The target was a YmaF family protein from Bacillales. Its binding site lay across several strands and neighbouring loops, with a tryptophan, prolines and glycines alongside arginines and an aspartate.

The target sequence: MRRKRQKQHTHSIDFIRFADTPEHIHAYSTRTSFNNGHRHQVQGRTSGPYRGTGRGHVHYYEGVTSFDDGHVHYFRGWTGPPISLPGGGHYHTFAGDTTLNDRHIHSYRGRTSEGYR

The starting nanobody: QVQLQESGGGLVQAGGSLRLSCTTSGFTFDNYAMSWFRQAPGEEREFVGAIILAVDVTDYADSVKGRFTISRDNAKNTFYLQMNSLKTEDTAVYYCAKGGDMSITYRAEDMDYWGQGTQVTVSS

Here is the predicted structure of the unmutated complex.
Amino acid sequence: MRRKRQKQHTHSIDFIRFADTPEHIHAYSTRTSFNNGHRHQVQGRTSGPYRGTGRGHVHYYEGVTSFDDGHVHYFRGWTGPPISLPGGGHYHTFAGDTTLNDRHIHSYRGRTSEGYR
Amino acid sequence: QVQLQESGGGLVQAGGSLRLSCTTSGFTFDNYAMSWFRQAPGEEREFVGAIILAVDVTDYADSVKGRFTISRDNAKNTFYLQMNSLKTEDTAVYYCAKGGDMSITYRAEDMDYWGQGTQVTVSS
Repeated sequence: MRRKRQKQHTHSIDFIRFADTPEHIHAYSTRTSFNNGHRHQVQGRTSGPYRGTGRGHVHYYEGVTSFDDGHVHYFRGWTGPPISLPGGGHYHTFAGDTTLNDRHIHSYRGRTSEGYR
Repeated sequence: QVQLQESGGGLVQAGGSLRLSCTTSGFTFDNYAMSWFRQAPGEEREFVGAIILAVDVTDYADSVKGRFTISRDNAKNTFYLQMNSLKTEDTAVYYCAKGGDMSITYRAEDMDYWGQGTQVTVSS
């Protein structure tokens, strides 16, 4: 469920759209693939931006899934580069796999929220 | 018409080094994550490492961290796998690959396009 699109029509949107913007983070929330009869929730907040040597930025994320079917999994990864929104602001895509726990893994993918401070 | 072509494979002694190249065409090079996978006989393709080209962020399988390095040359639409301190366990066909995601993904089934592969053989 997207939470914030309409709230990005302010002057702060222009600041967020500036390439290599100051510190900000993104929220993410998605469900894993259905494996072994269940899914988990993958959610959290990213690191601040990592700009590397190129243009643009990415974010690191890590966490633990929701407790479902008697266990959890762990996850980590990097987002893709920023994707601009028509009204200003940006989001990132992400995808990955959980750790092997309870003899299975789950995959996940999604989009972050827009950035916030 | 995405095309990926690996080169640089060969025979090398354990402890040695080798650099693989993946030359690309048919897409905007800087917009994607690009990956290396490898496959030993009788095994599934396994993730080796990847790069997000826009920002030079890399990630590697634990078995190769500290020994393998991915780099790129945008002018040539080419990215590389520098393999150092090679072990016999590194013997495999190495593939470059591209998925549809702009972020790094880790499973072979996430990839849309593959090169034809280049053999690396590490002798003891």

Residues are numbered sequentially along each chain, not by an antibody scheme. Nobody measured binding here; every structure and outcome came from a computer prediction.

The starting nanobody served as the current lead, and the first step made two swaps in its CDR3: Y to M at position 106 and R to T at position 107. Y106 had only brushed the target, while R107 formed a salt bridge with the target's D97. The result was a predicted loss, with no reliable placement of the binder. Losing the charge pair may have mattered, but the swaps could not be separated.

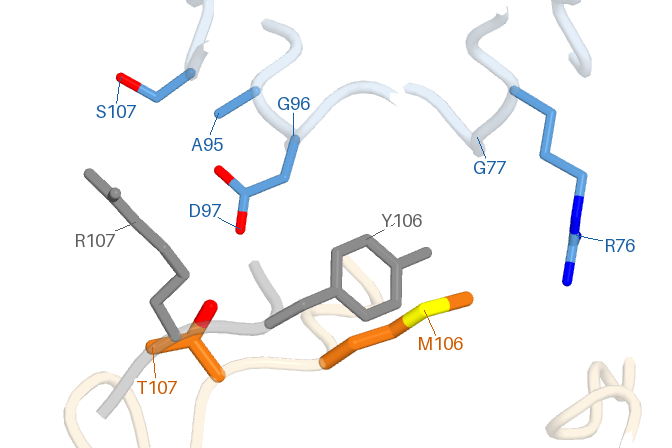
Y to M at position 106 and R to T at position 107 near target R76, A95 and D97, with old side chains gray, new ones orange and target residues blue. Only one of the repeated predictions is pictured each time, with dashes for its possible hydrogen bonds; only those that persist from model to model count as bonds in the text.

Next came M to V at position 102 and D to Y at position 110, also in CDR3. The methionine had rested on target P81, and the aspartate had paired with target R109. The calculation was indifferent, so neither was kept. V102 just grazed target T93, and Y110 target S107. Binder I52 moved from target P81 to W78, which perhaps offset the lost contacts.

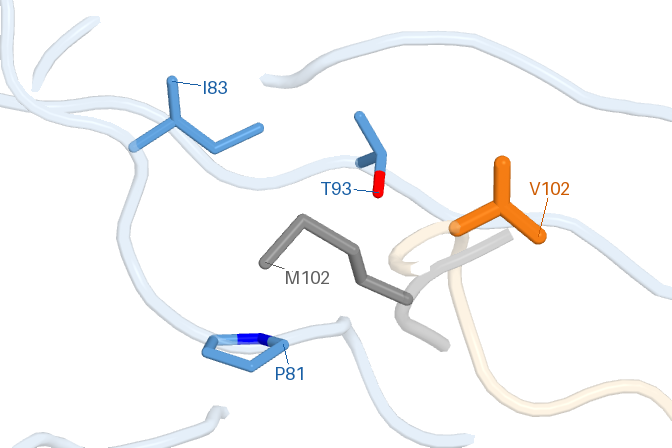
M to V at position 102, with target P81, I83 and T93.

The swap of D to Y at position 101 replaced the other CDR3 partner of target R109. By the model, binding was about as likely as before, and the lead stayed. The tyrosine lay against target A95 and R109, and binder S103 gained a hydrogen bond to the A95 backbone, while binder D110 lost its salt bridge. New contacts seemingly balanced the lost charge pairs.

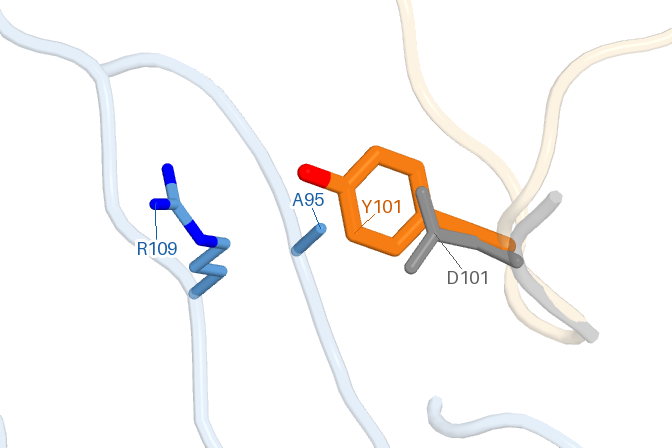
D to Y at position 101, with target A95 and R109.

In CDR2, V to W at position 57 changed a residue nestled against target V58 and W78. The calculation disfavored it and found no dependable binding arrangement. The large indole ring was probably too much for that space.

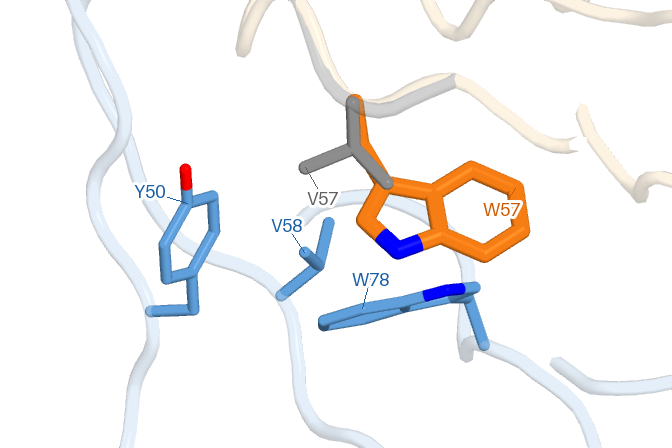
V to W at position 57, overlaid on the earlier pose beside target Y50, V58 and W78.

Then M to P at position 102 replaced the methionine resting on target P81. The prediction hardly moved, and methionine stayed. Proline sat against target G80, while CDR2 lost contacts with target P81 and R55. The long side chain appeared dispensable in this pose.

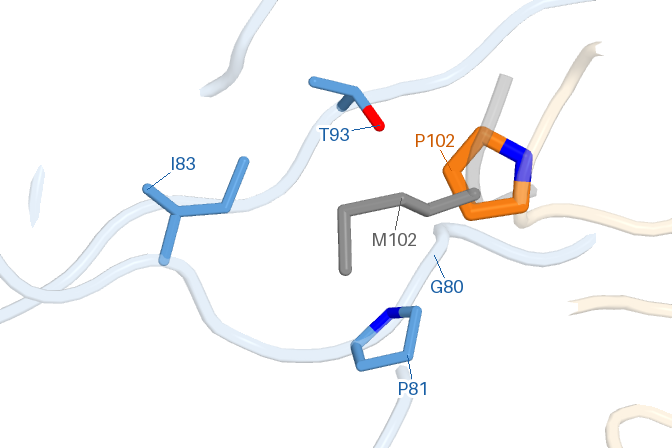
M to P at position 102, with target G80, P81, I83 and T93.

The following step combined V to S at position 57 with Y to V at position 106. The original valine had leaned on target V58 and W78, and the tyrosine had skimmed the strands around target R76 and A95. This variant was less likely to bind, by the model, which could not place it confidently. Both swaps removed nonpolar surface, and either could have been responsible.

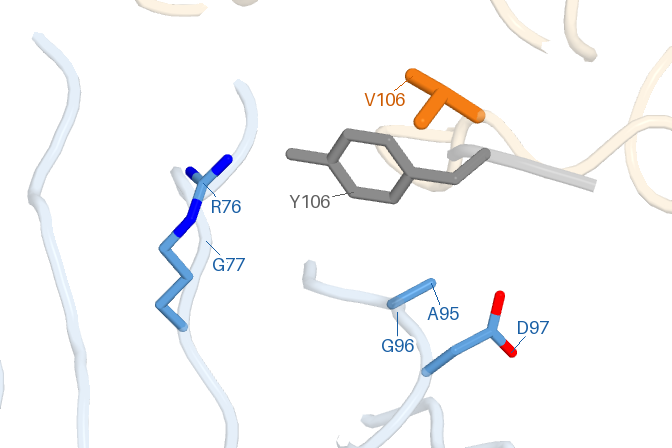
Y to V at position 106, overlaid on the earlier pose near target R76, A95 and D97.

With V to Y at position 57, the residue against target V58 and W78 changed on its own. This was a predicted loss, and the pose was uncertain. Like tryptophan, tyrosine may have been too bulky there.

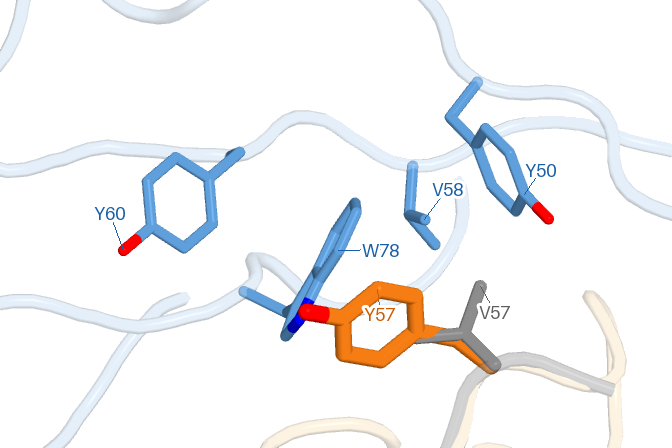
V to Y at position 57, overlaid on the earlier pose with target Y50, V58, Y60 and W78.

Further along CDR2, D to T at position 59 replaced an aspartate that formed a salt bridge with target R76. The swap was disfavored by the calculation, and no clear pose emerged. A neutral threonine cannot balance arginine's charge, so that pair likely helped hold the binder in place.

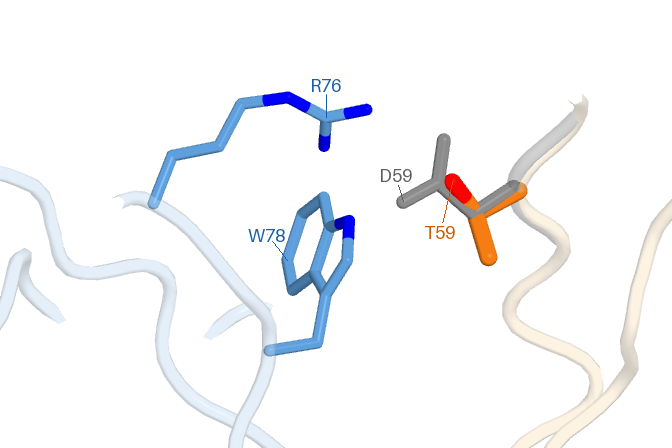
D to T at position 59, overlaid on the earlier pose with target R76 and W78.

In CDR3, S to L at position 103 changed a serine that touched target T79. This was a predicted gain, and the variant became the current lead. Leucine kept that contact and reached target G80 and F94 too. Meanwhile, binder A54 switched its backbone hydrogen bond from target R55 to G54, and CDR2 released target P81 and T53. The larger hydrophobic side chain probably buried surface that serine could not reach.

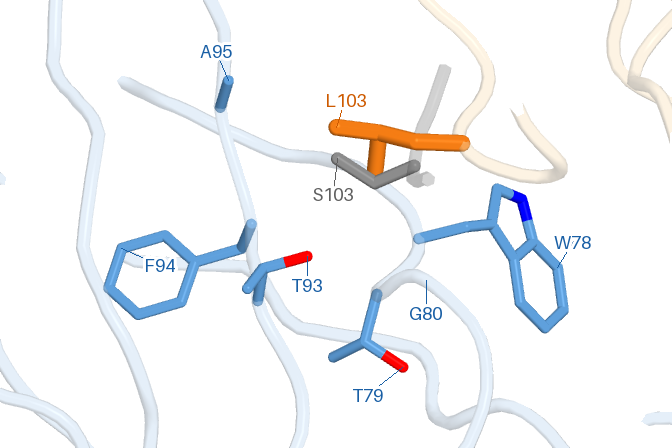
S to L at position 103, with target T79, G80 and F94.

On that lead came A to I at position 54 with L to S at position 103. The CDR2 alanine had bonded to the backbone of target G54, and the leucine had covered target T79, G80 and F94. The model rated the pair less likely to bind and gave no trustworthy pose. Undoing the leucine could explain this, leaving the isoleucine's effect unknown.

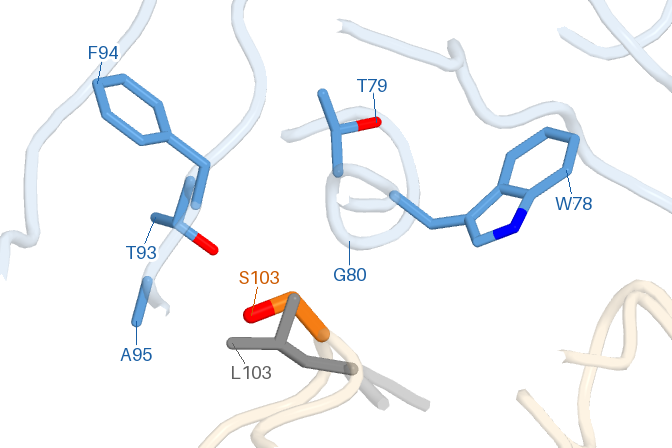
L to S at position 103, with target T79, G80 and F94.

The next swap, T to S at position 105, involved a CDR3 residue with no consistent target contact. The calculation disfavored it. Serine made no lasting contact either, and CDR2 actually gained contacts with target G52, T53 and V58, so the interface did not explain the result.

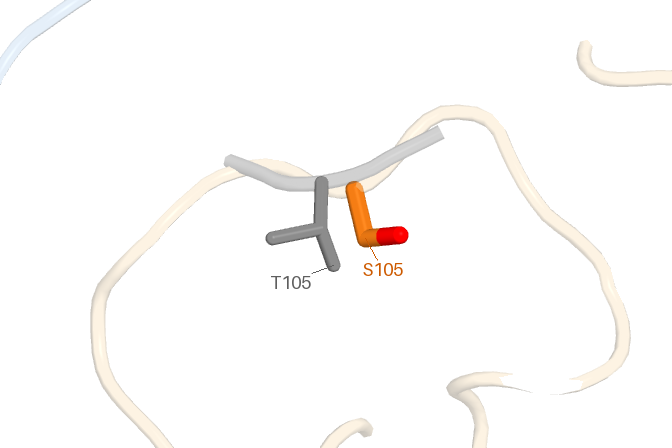
T to S at position 105, with no target residue close enough to draw.

Then F to A at position 29, in CDR1, was paired with V to I at position 57. The phenylalanine had no regular partner on the target, and the valine by now lay against target Y50 and W78. The pair was favored by the calculation and became the current lead. A29 stayed clear of the target, and I57 kept the W78 contact. The pose shifted: binder I52 moved onto target W78, V55 met target Y50, and the A54 backbone bonded to target G52. Isoleucine may have fitted because it shares valine's branching near the backbone, though neither swap could be credited alone.

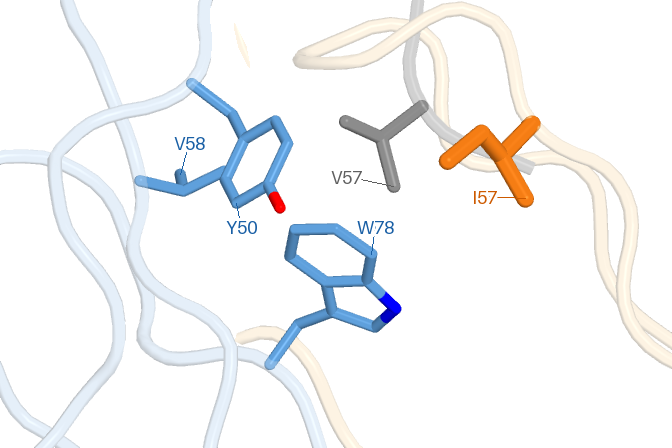
V to I at position 57, with target Y50, V58 and W78.

Also in CDR1, D to I at position 30 replaced an aspartate in light contact with target G54 and R55. The predicted loss was large, and the model could no longer settle on a pose. An acidic side chain near that arginine may have mattered more than the faint contact suggested.

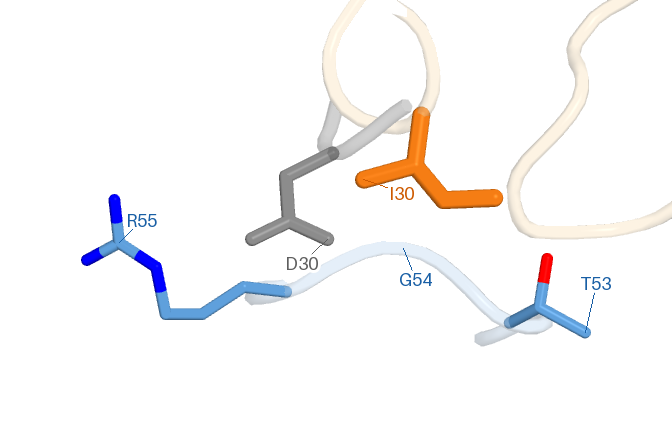
D to I at position 30, overlaid on the earlier pose with target T53, G54 and R55.

Another step joined L to Y at position 53 with L to Q at position 103. The CDR2 leucine had grazed target T53 and G54, while the CDR3 leucine now lay across target T93, F94 and A95. By the model, binding became less likely. In a shifted pose, Y53 found no steady partner, and CDR2 gave up contacts with target Y50, G52 and W78 while gaining others. Q103 kept leucine's neighbours and hydrogen bonded to target T93. Burying a polar amide may have cost more than that bond returned, but the tyrosine could also have contributed.

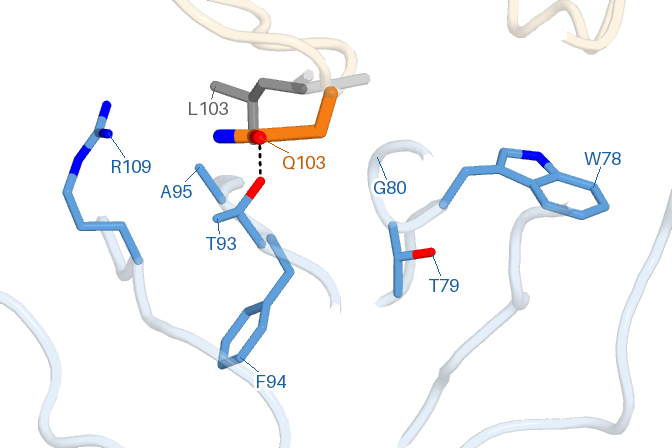
L to Q at position 103, with target T79, T93, F94 and A95.

After that, I to T at position 57 came with T to S at position 105. The isoleucine had pressed on target W78, and T105 now lightly touched target A95 and G96. The variant was more likely to bind, by the model, and became the current lead. T57 still met W78 and S105 still brushed A95, so the contacts offered little explanation. The swap at 105 had been disfavored alone, which hinted that the compact, branched threonine at 57 helped, although the pose had changed since then.

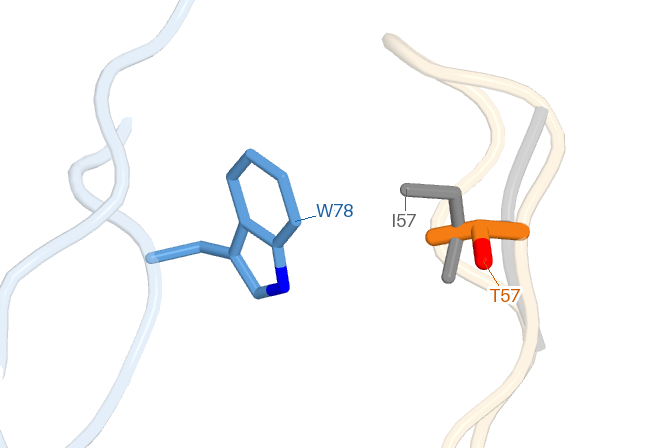
I to T at position 57, with target W78.

Then came Y to W at position 32 and S to H at position 105. The CDR1 tyrosine had rested against target P81, and the serine had skimmed target A95. The calculation strongly disfavored the pair and produced no credible pose. Both side chains grew, so crowding at either position was plausible.

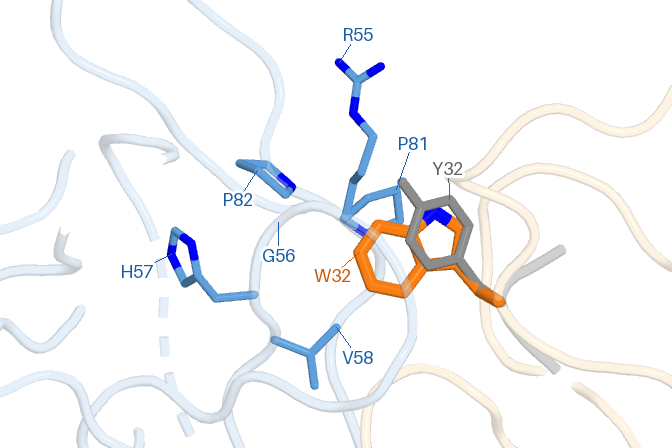
Y to W at position 32, with target R55, V58, P81 and P82.

The best design overall therefore carried F to A at position 29, V to T at position 57, S to L at position 103 and T to S at position 105. By the model, it was far more likely to bind than the start, with an interface predicted at moderate confidence.

Its sequence: QVQLQESGGGLVQAGGSLRLSCTTSGFTADNYAMSWFRQAPGEEREFVGAIILAVDTTDYADSVKGRFTISRDNAKNTFYLQMNSLKTEDTAVYYCAKGGDMLISYRAEDMDYWGQGTQVTVSS

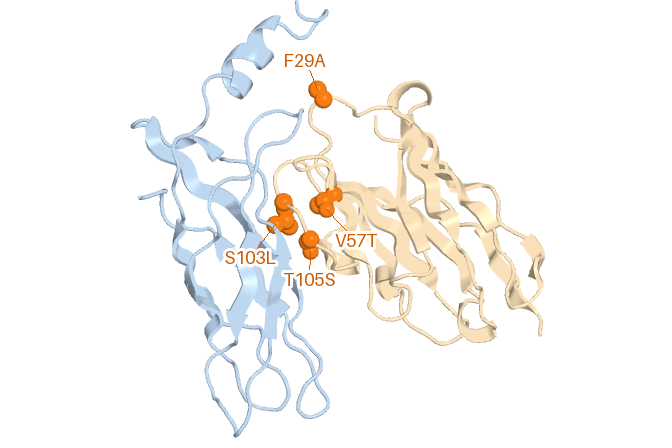
The whole final complex, with the target pale blue, the binder pale orange and side chains that differ from the start as orange spheres.

For this target, the predictions favored a largely nonpolar centre bordered by charge pairs. Binder I52, V55, T57 and I104 gathered around target W78, while Y32 and M102 covered target P81. Position 103 did best with a hydrophobic leucine against the target strand around F94, and position 57 with a compact, beta-branched side chain. Around them, binder D30, D59 and D110 paired with target R55, R76 and R109 respectively, and binder R107 with target D97. Positions 101, 102 and 110 tolerated change, at least in the starting design.

The calculations argued against aromatic rings at 57 and against giving up the aspartates at 30 and 59. Less certainly, because those swaps came in pairs, they also disfavored glutamine at 103, replacing Y106 or R107, and adding bulk at 32 and 105.